Designing a nanobody against a bacterial DUF2185 domain-containing protein

An aspartate in an acidic loop of the target, a bacterial DUF2185 domain-containing protein, meets both the framework and the third binding loop (CDR3) of the starting nanobody. Beside it lie strands bearing hydrophobic side chains. All structures and binding effects here are computed rather than measured, and reflect how a structure prediction model judges the interface.

Target sequence: MKKWLFNDDPNVAVITTKNILSRKMDITRVFHDSDDGMWQFLDSSEDITENDAVIVGLKEIVDLDKTINELHTLPLGWSAYRDDKNSNWMLHRS

Starting nanobody: QVQLQESGGGLVQAGDSLRLSCAASGRTVSSYTVGWFRQAPGKEREFVAGISVLIGNTHYADFVKGRFTISRDNVKNTVYLQMNSLKPEDTAVYYCAAKGVFTRGTSPEKYSYWGQGTQVTVSS

Predicted starting complex, target first:
């Protein structure tokens, strides 16, 4: 029961990319956007377009990468970056 | 590309309600974030509310204080701003704007597509 750390429901819809779901790329950028309240989970690619977007449940992201749990308190308008999946998250106001 | 058209503005008295509409046409609007902005004479354009059209998440500027509600109808490709308890300081031209879901921030320069604006005037 105490495994779910986010205030958001596990089934809340979030955005990621096909390359992350297929495990071609690791999650290295996380955004909790103030412009619409959305969570986004991205790799370091700078060429991501709207066509790359995939909707999944938040639980699917956490199941894919447990280190996402470290960000359960990331406030609206903040982002988190890391160099690779084994690095610590660095938090920034967006 | 996305084309946006606002409607529903007008002259109302303080305390009245008004609903603005933002009709979208063009490519898949469900992959965009839509925001409402307002601009009073002599002031900068400011963010009012935003919605992810794709999943329906919303966010509001602090000055809204629960008076305004943003919503969507994806069948009609329309985003709404319900404005309740209007005050004279809400007088402004209201714009809807859109940006790609991966562009972030509420600064006007982040939004690629803009409507023409609709005037809202609240008399005391």
């Amino acid at each position: 029961m105490k495994k779910w750390l986010f205030n958001d429901d596990p089934n809340v819809a979030v955005i990621t990319t096909k390359n992350i779901l297929s495990r071609k790329m690791d999650i290295t950028r996380v955004f909790h956007d103030s412009d619409d309240g959305m969570w986004q989970f991205l790799d370091s690619s700078e060429d991501i377009t709207e066509n790359d977007a995939v909707i999944v449940g938040l639980k699917e992201i956490v199941d894919l990468d447990k280190t996402i749990n470290e960000l359960h308190t990331l406030p609206l308008g903040w982002s988190a970056y890391r160099d690779d999946k084994n690095s610590n998250w660095m938090l920034h106001r967006s | 590309q996305v084309q946006l058209q606002e409607s529903g503005g007008g002259l109302v008295q303080a305390g009245d309600s008004l609903r603005l509409s933002c009709a979208a046409s063009g490519r898949t609007v469900s992959s965009y974030t839509v925001g409402w902005f307002r601009q009073a004479p002599g002031k900068e354009r400011e963010f009012v509310a935003g919605i992810s059209v794709l999943i329906g998440n919303t966010h509001y500027a602090d000055f809204v204080k629960g008076r305004f509600t943003i919503s969507r109808d994806n069948v009609k490709n329309t985003v709404y701003l319900q404005m309740n308890s209007l005050k004279p300081e809400d007088t402004a031209v209201y714009y809807c704007a859109a940006k790609g879901v991966f562009t972030r921030g509420t600064s006007p320069e982040k939004y690629s597509y803009w409507g023409q604006g609709t005037q809202v005037t609240v008399s005391s």

Numbering is sequential along each chain and follows no antibody scheme. Residues belong to the binder unless marked as the target's. Each trial mutates the reference, the best design so far, and is compared with it.

1. Problem: Is the variant with Asn57 to Leu and Thr58 to Leu predicted to bind less well than the reference? Solution: Yes, less well. In CDR2, Asn57 hydrogen-bonds to the backbone of target Gly37, and Thr58 pairs backbone to backbone with target Asp36. The variant cannot be placed reliably, so a poor fit between leucines and this polar loop is only an inference.

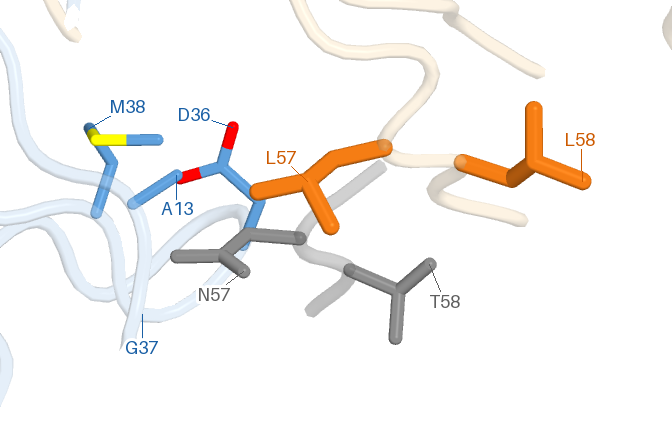
Asn57 to Leu and Thr58 to Leu, with old side chains gray, new ones orange, and target residues, including Asp36 and Gly37, blue. Only one of the repeated predictions is pictured each time, with dashes for its possible hydrogen bonds; some don't hold up in repeat predictions, and the text doesn't count them.

2. Problem: What is the predicted effect of Gly105 to Leu on binding? Solution: Negative, and strongly so. Gly105 in CDR3 grazes target Asp35, and the variant has no dependable docked position. The loop may need glycine's small size or backbone freedom.

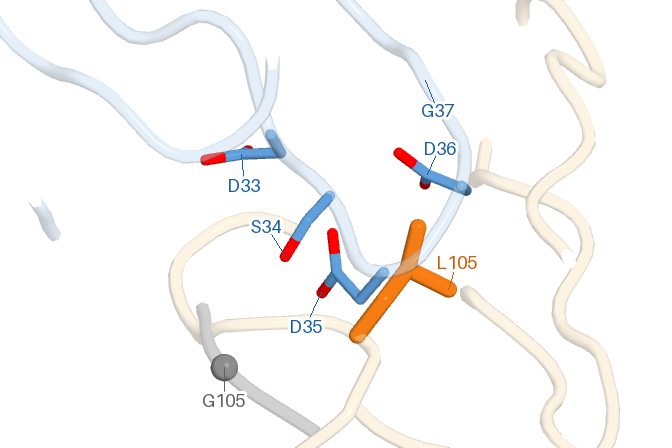
Gly105 to Leu, laid onto the earlier pose, near target Asp33 and Asp35.

3. Problem: What happens to predicted affinity with Ser31 to Asp and Thr103 to Val? Solution: It holds about steady, and the reference stays. Ser31 in CDR1 rests against target Glu50, whereas Asp31, sharing that residue's charge, only brushes it. Position 103 hardly reaches target Asp35 with either side chain.

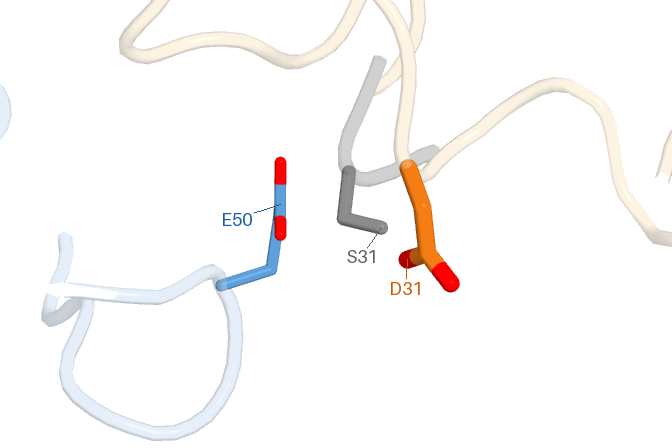
Ser31 to Asp beside target Glu50.

4. Problem: Could Val101 to Ile cost the binder some of its grip? Solution: No, the predicted grip tightens, and this variant becomes the reference. Both versions of this CDR3 residue make a backbone hydrogen bond to target Gln40, while His59 loses its bond to target Ser34. These contacts do not explain the gain.

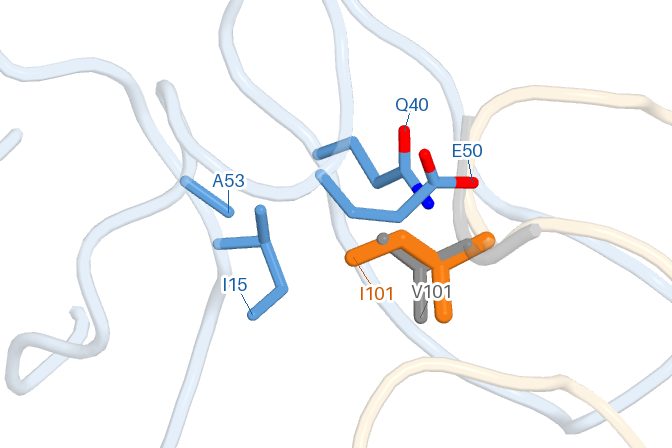
Val101 to Ile among target Ile15, Gln40, Glu50 and Ala53.

5. Problem: What is the verdict on Ile101 to Val with Thr106 to Ile: tighter, looser or the same? Solution: Looser, as modelled. Val101 keeps the bond to target Gln40 and touches target Met38, and position 106 still lies against target Asp35. Undoing the previous gain plausibly contributes, but the two mutations are not separated here.

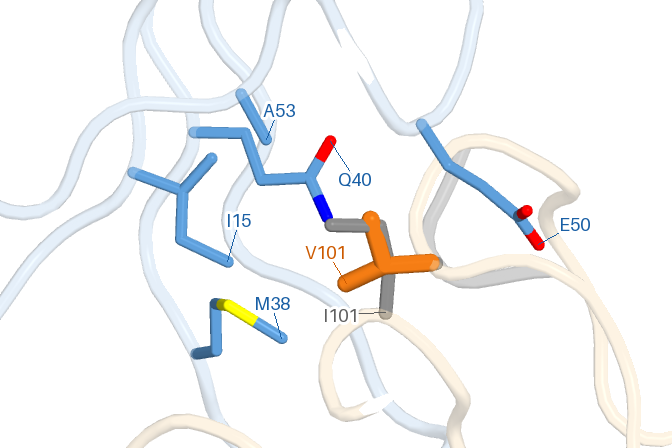
Ile101 to Val near target Met38 and Gln40.

6. Problem: Does Arg104 to Pro rate as positive, negative or null for predicted affinity? Solution: Strongly negative, most likely. Arg104 in CDR3 lies against target Phe31, forms a salt bridge with target Asp33 and hydrogen-bonds to target Gln40. Proline, with no charge or hydrogen-bond donor, keeps only the first contact. New bonds from Gly105 and Thr106 apparently cannot compensate.

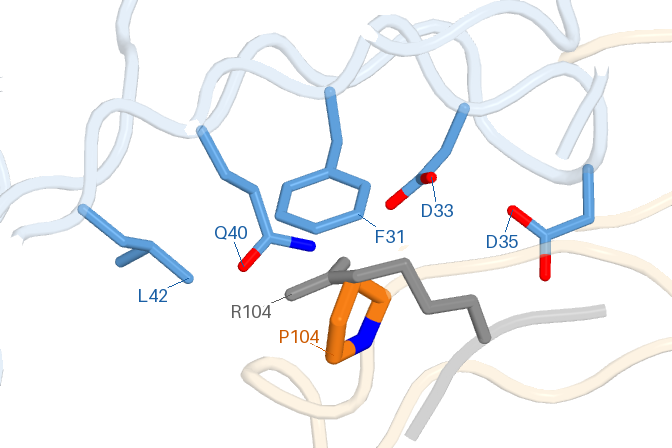
Arg104 to Pro near target Phe31, Asp33 and Gln40.

7. Problem: Is the variant with Ser31 to Arg, Asn57 to Pro and Thr103 to Gln expected to bind less well? Solution: Yes, less well. Arg31 adds hydrogen bonds to the backbone of target Glu50 and Ala53, and position 103 stays peripheral. Pro57 touches target Gly37 and Met38 but loses asparagine's hydrogen bond, one possible cause.

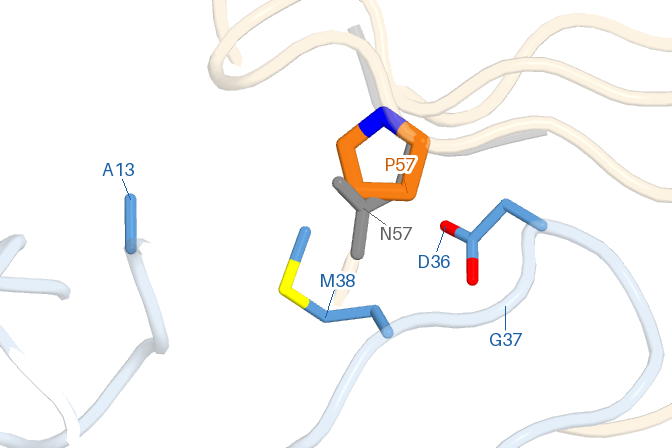
Asn57 to Pro beside target Gly37 and Met38.

8. Problem: How do Lys99 to Arg, Thr106 to Ile and Ser112 to Pro affect computed binding? Solution: Negatively. Arg99 keeps lysine's salt bridge to target Asp35 but not its close packing, Ile106 still meets that aspartate, and position 112 stays off the interface. Asn57 also loses its bond to target Gly37. No single mutation can be blamed.

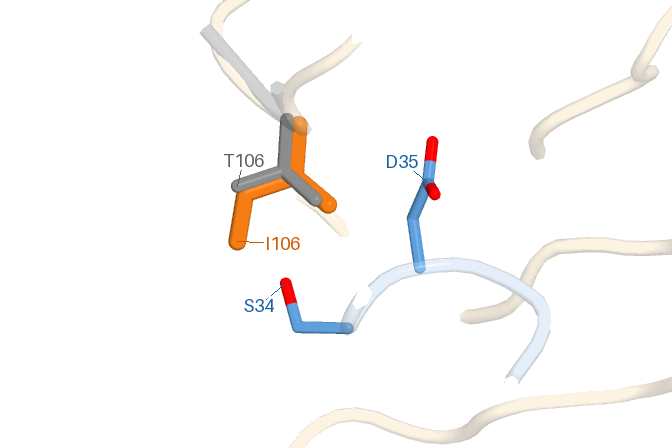
Thr106 to Ile beside target Ser34 and Asp35.

9. Problem: What happens to affinity when Ser31 to Thr and Ile101 to Leu are introduced? Solution: Predicted affinity rises, and both mutations carry forward. Position 31 still rests on target Glu50. Leu101 retains the backbone bond to target Gln40 and adds contact with target Met38 and Glu50, perhaps because it branches farther from the backbone. Either mutation may contribute.

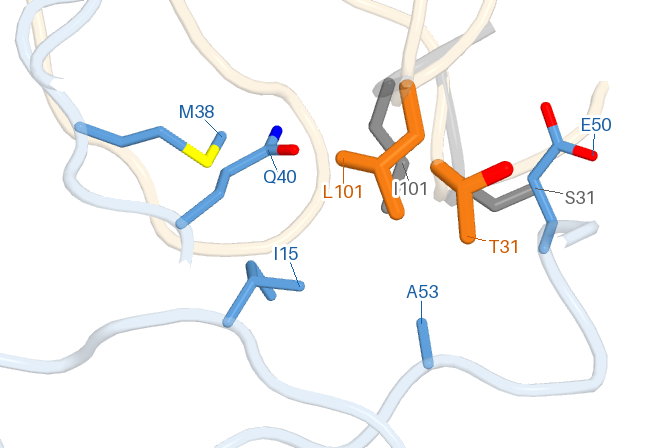
Ile101 to Leu and Ser31 to Thr near target Met38, Gln40 and Glu50.

10. Problem: Could Val29 to Ile with Leu101 to Ile weaken the binder's grip? Solution: Yes, the modelled grip loosens. Position 29 in CDR1 makes no lasting contact either way. Ile101 gives up leucine's packing against target Met38 and Glu50, and Gly105 loses a backbone bond to target Asp35, making position 101 the likelier cause.

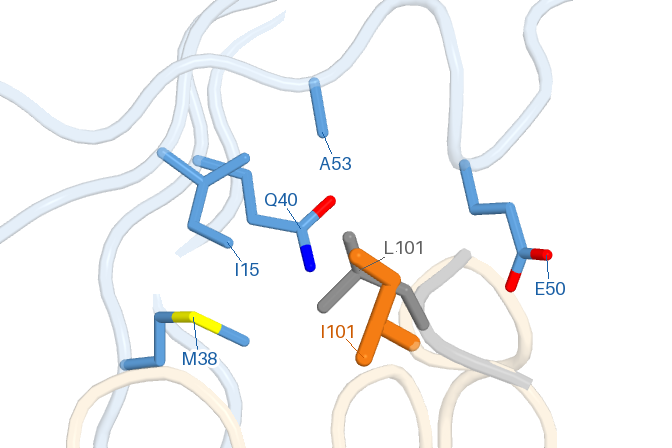
Leu101 to Ile near target Met38 and Glu50.

11. Problem: Is binding tighter, looser or the same with Thr106 to Val? Solution: Looser, by prediction. Thr106 touches target Asp35, and valine touches target Ser34 as well, so lost packing is not the explanation. Replacing a hydroxyl with a methyl group may suit this polar, acidic loop poorly.

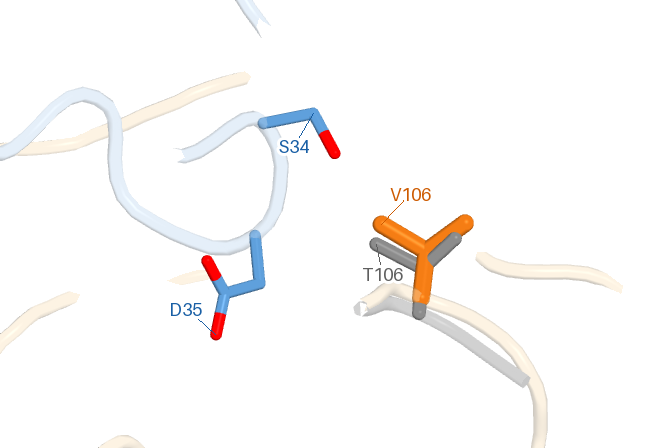
Thr106 to Val beside target Ser34 and Asp35.

12. Problem: Is Val53 to Ala positive, negative or null for computed affinity? Solution: Negative, most likely. Neither residue steadily touches the target, yet Thr31 loses contact with target Glu50 and Thr33 with target Asp36, while Ile55 and Asn57 gain contacts. Val53 may help position the binding loops from within CDR2.

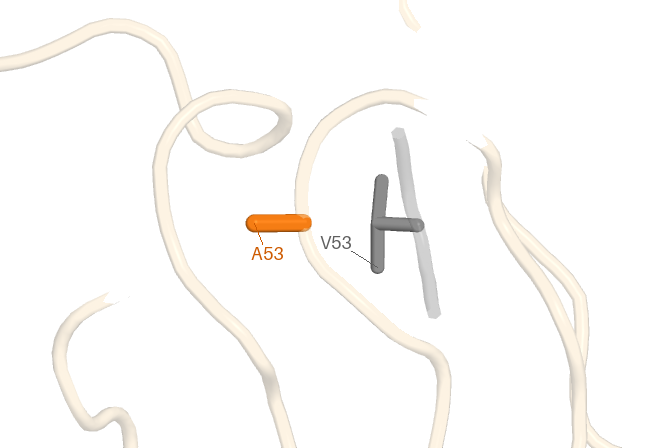
Val53 to Ala, with no target residue close enough to draw.

13. Problem: Is the variant with Leu101 to Ile and Glu109 to Asp predicted to bind less well than the reference? Solution: Yes, less well. Position 109 has no stable target partner in either form. Ile101 again loses target Met38 and Glu50, and the Gly105 bond again disappears, strengthening the case for leucine over isoleucine.

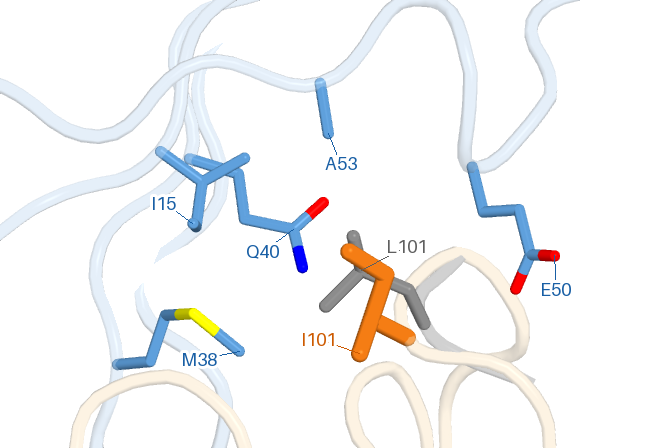
Leu101 to Ile among target Ile15, Met38, Gln40 and Glu50.

14. Problem: What is the modelled effect on binding of Phe102 to Asn with Arg104 to Gly? Solution: Negative, by a wide margin. Phe102 nestles against target Gln40, Leu42, Ile48 and Thr49, while Arg104 pairs with target Asp33. No trustworthy complex emerges for the variant, plausibly because an aromatic anchor and a charged one vanish together.

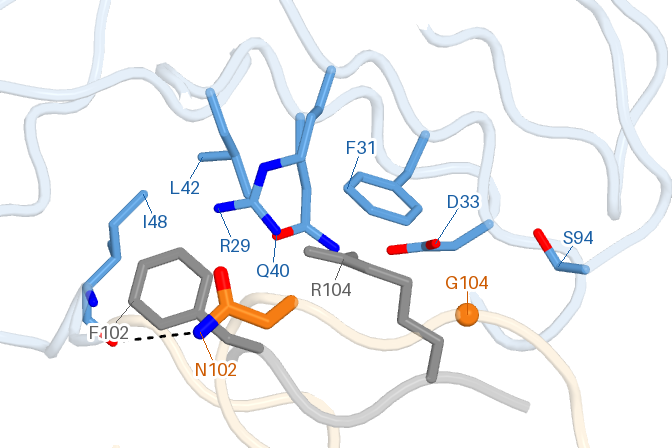
Phe102 to Asn and Arg104 to Gly near target Phe31, Asp33, Leu42 and Ile48.

15. Problem: What happens to affinity with Leu101 to Val? Solution: Predicted affinity falls sharply. The backbone bond to target Gln40 survives, but packing against target Met38 and Glu50 is lost, and framework Phe47 parts from target Asp35. This lone mutation suggests that side-chain reach matters at 101.

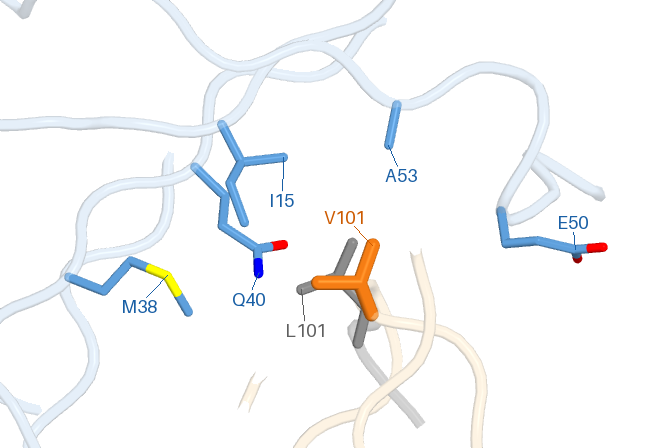
Leu101 to Val near target Met38, Gln40 and Glu50.

16. Problem: Could Ile51 to Arg, His59 to Asn and Arg104 to Gln cost some grip? Solution: Yes, the predicted grip loosens greatly. In the reference, Ile51 skims the acidic loop, His59 leans on target Ser34 and Asp36, and Arg104 bridges to target Asp33. Neutral glutamine cannot form that salt bridge, but the variant's placement is uncertain and all three mutations may matter.

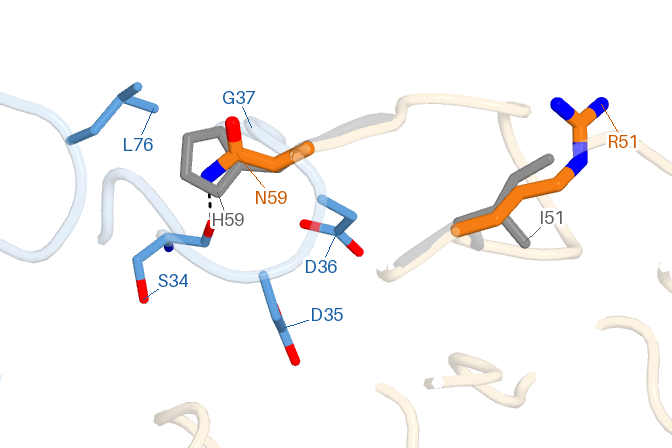
His59 to Asn and Ile51 to Arg near target Ser34, Asp35 and Asp36.

17. Problem: What is the verdict on the binder's Ile55 to Val: tighter, looser or the same? Solution: About the same, as computed, so the reference keeps isoleucine. The shorter valine loses target Ala13 but retains target Met38 and Ile55, apparently enough hydrophobic contact. Leu101 also loses target Met38 without evident cost.

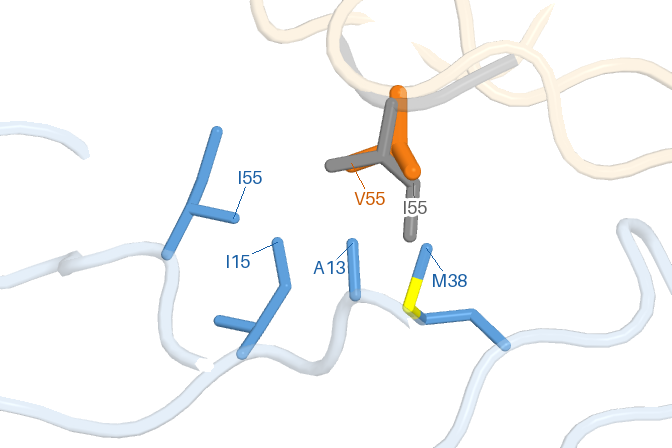
Binder Ile55 to Val near target Ala13, Met38 and Ile55.

18. Problem: Are Ser52 to Leu, Leu101 to Trp and Tyr111 to Trp together positive, negative or null for predicted affinity? Solution: Positive, most likely, and all three carry forward. Leu52 keeps target Asp36 and adds target Met38. Trp101 leaves that methionine, spreads over target Ile15, Glu50 and Ala53, and makes backbone bonds to target Gln40 and Glu50. Trp111 settles against target Asp35, which tyrosine scarcely reaches. Larger side chains may fill the interface better, though none earns credit alone.

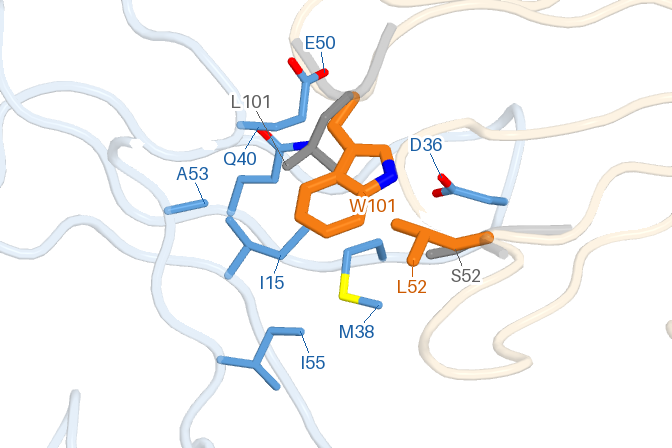
Leu101 to Trp and Ser52 to Leu near target Ile15, Asp36, Met38 and Glu50.

19. Problem: Is the variant with Thr58 to Gly and Gly105 to Leu expected to bind less well? Solution: Yes, far less well. Thr58 and Gly105 make backbone hydrogen bonds to target Asp36 and Asp35, respectively, and the variant finds no convincing binding position. Trial 2 suggests that Leu105 could suffice for the loss, leaving the share of Gly58 unknown.

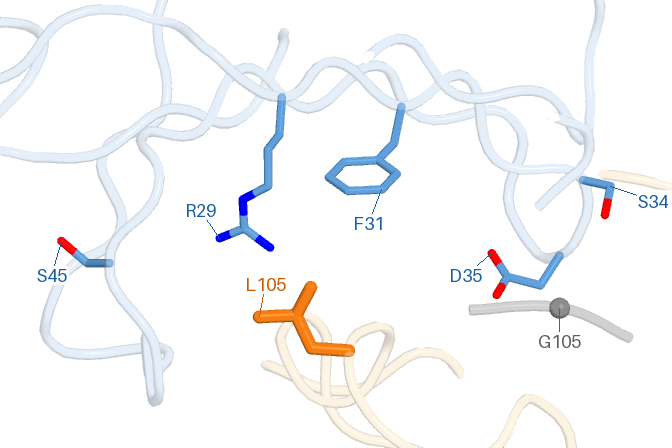
Gly105 to Leu, laid onto the earlier pose, near target Ser34 and Asp35.

The best design comes from trial 18 and is predicted to bind far better than the start, with a confidently modelled interface. Its net mutations are Ser31 to Thr, Ser52 to Leu, Val101 to Trp and Tyr111 to Trp.

Final nanobody: QVQLQESGGGLVQAGDSLRLSCAASGRTVSTYTVGWFRQAPGKEREFVAGILVLIGNTHYADFVKGRFTISRDNVKNTVYLQMNSLKPEDTAVYYCAAKGWFTRGTSPEKWSYWGQGTQVTVSS

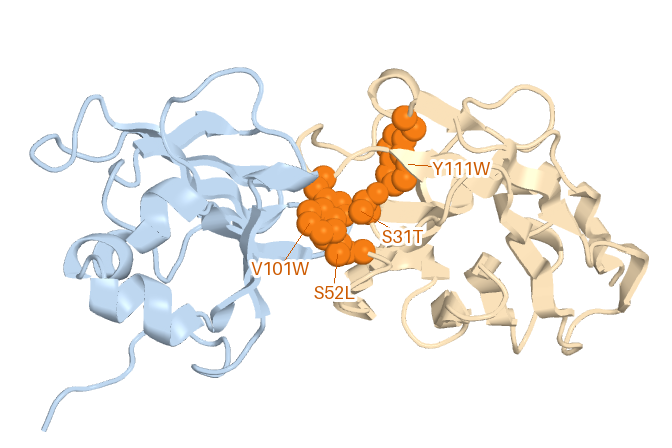
The final complex, with the target pale blue, the binder pale orange and side chains that differ from the start as orange spheres.

Against this target, the predictions favor a CDR3 that combines hydrophobic bulk with positive charge. Position 101 does best with leucine or, alongside Leu52 and Trp111, tryptophan. Aromatic Phe102 covers target Leu42 and Ile48, while Arg104 and Lys99 pair with target Asp33 and Asp35, respectively. In CDR2, the favored designs keep isoleucine or valine at 55 against the target's strands, and hydrogen bonds from Asn57 and Thr58 to its backbone.

The predictions argue against valine or isoleucine at 101, removing Arg104, putting a bulky residue in place of Gly105, making Thr106 purely hydrophobic, and shrinking Val53, even though it makes no steady contact with the target.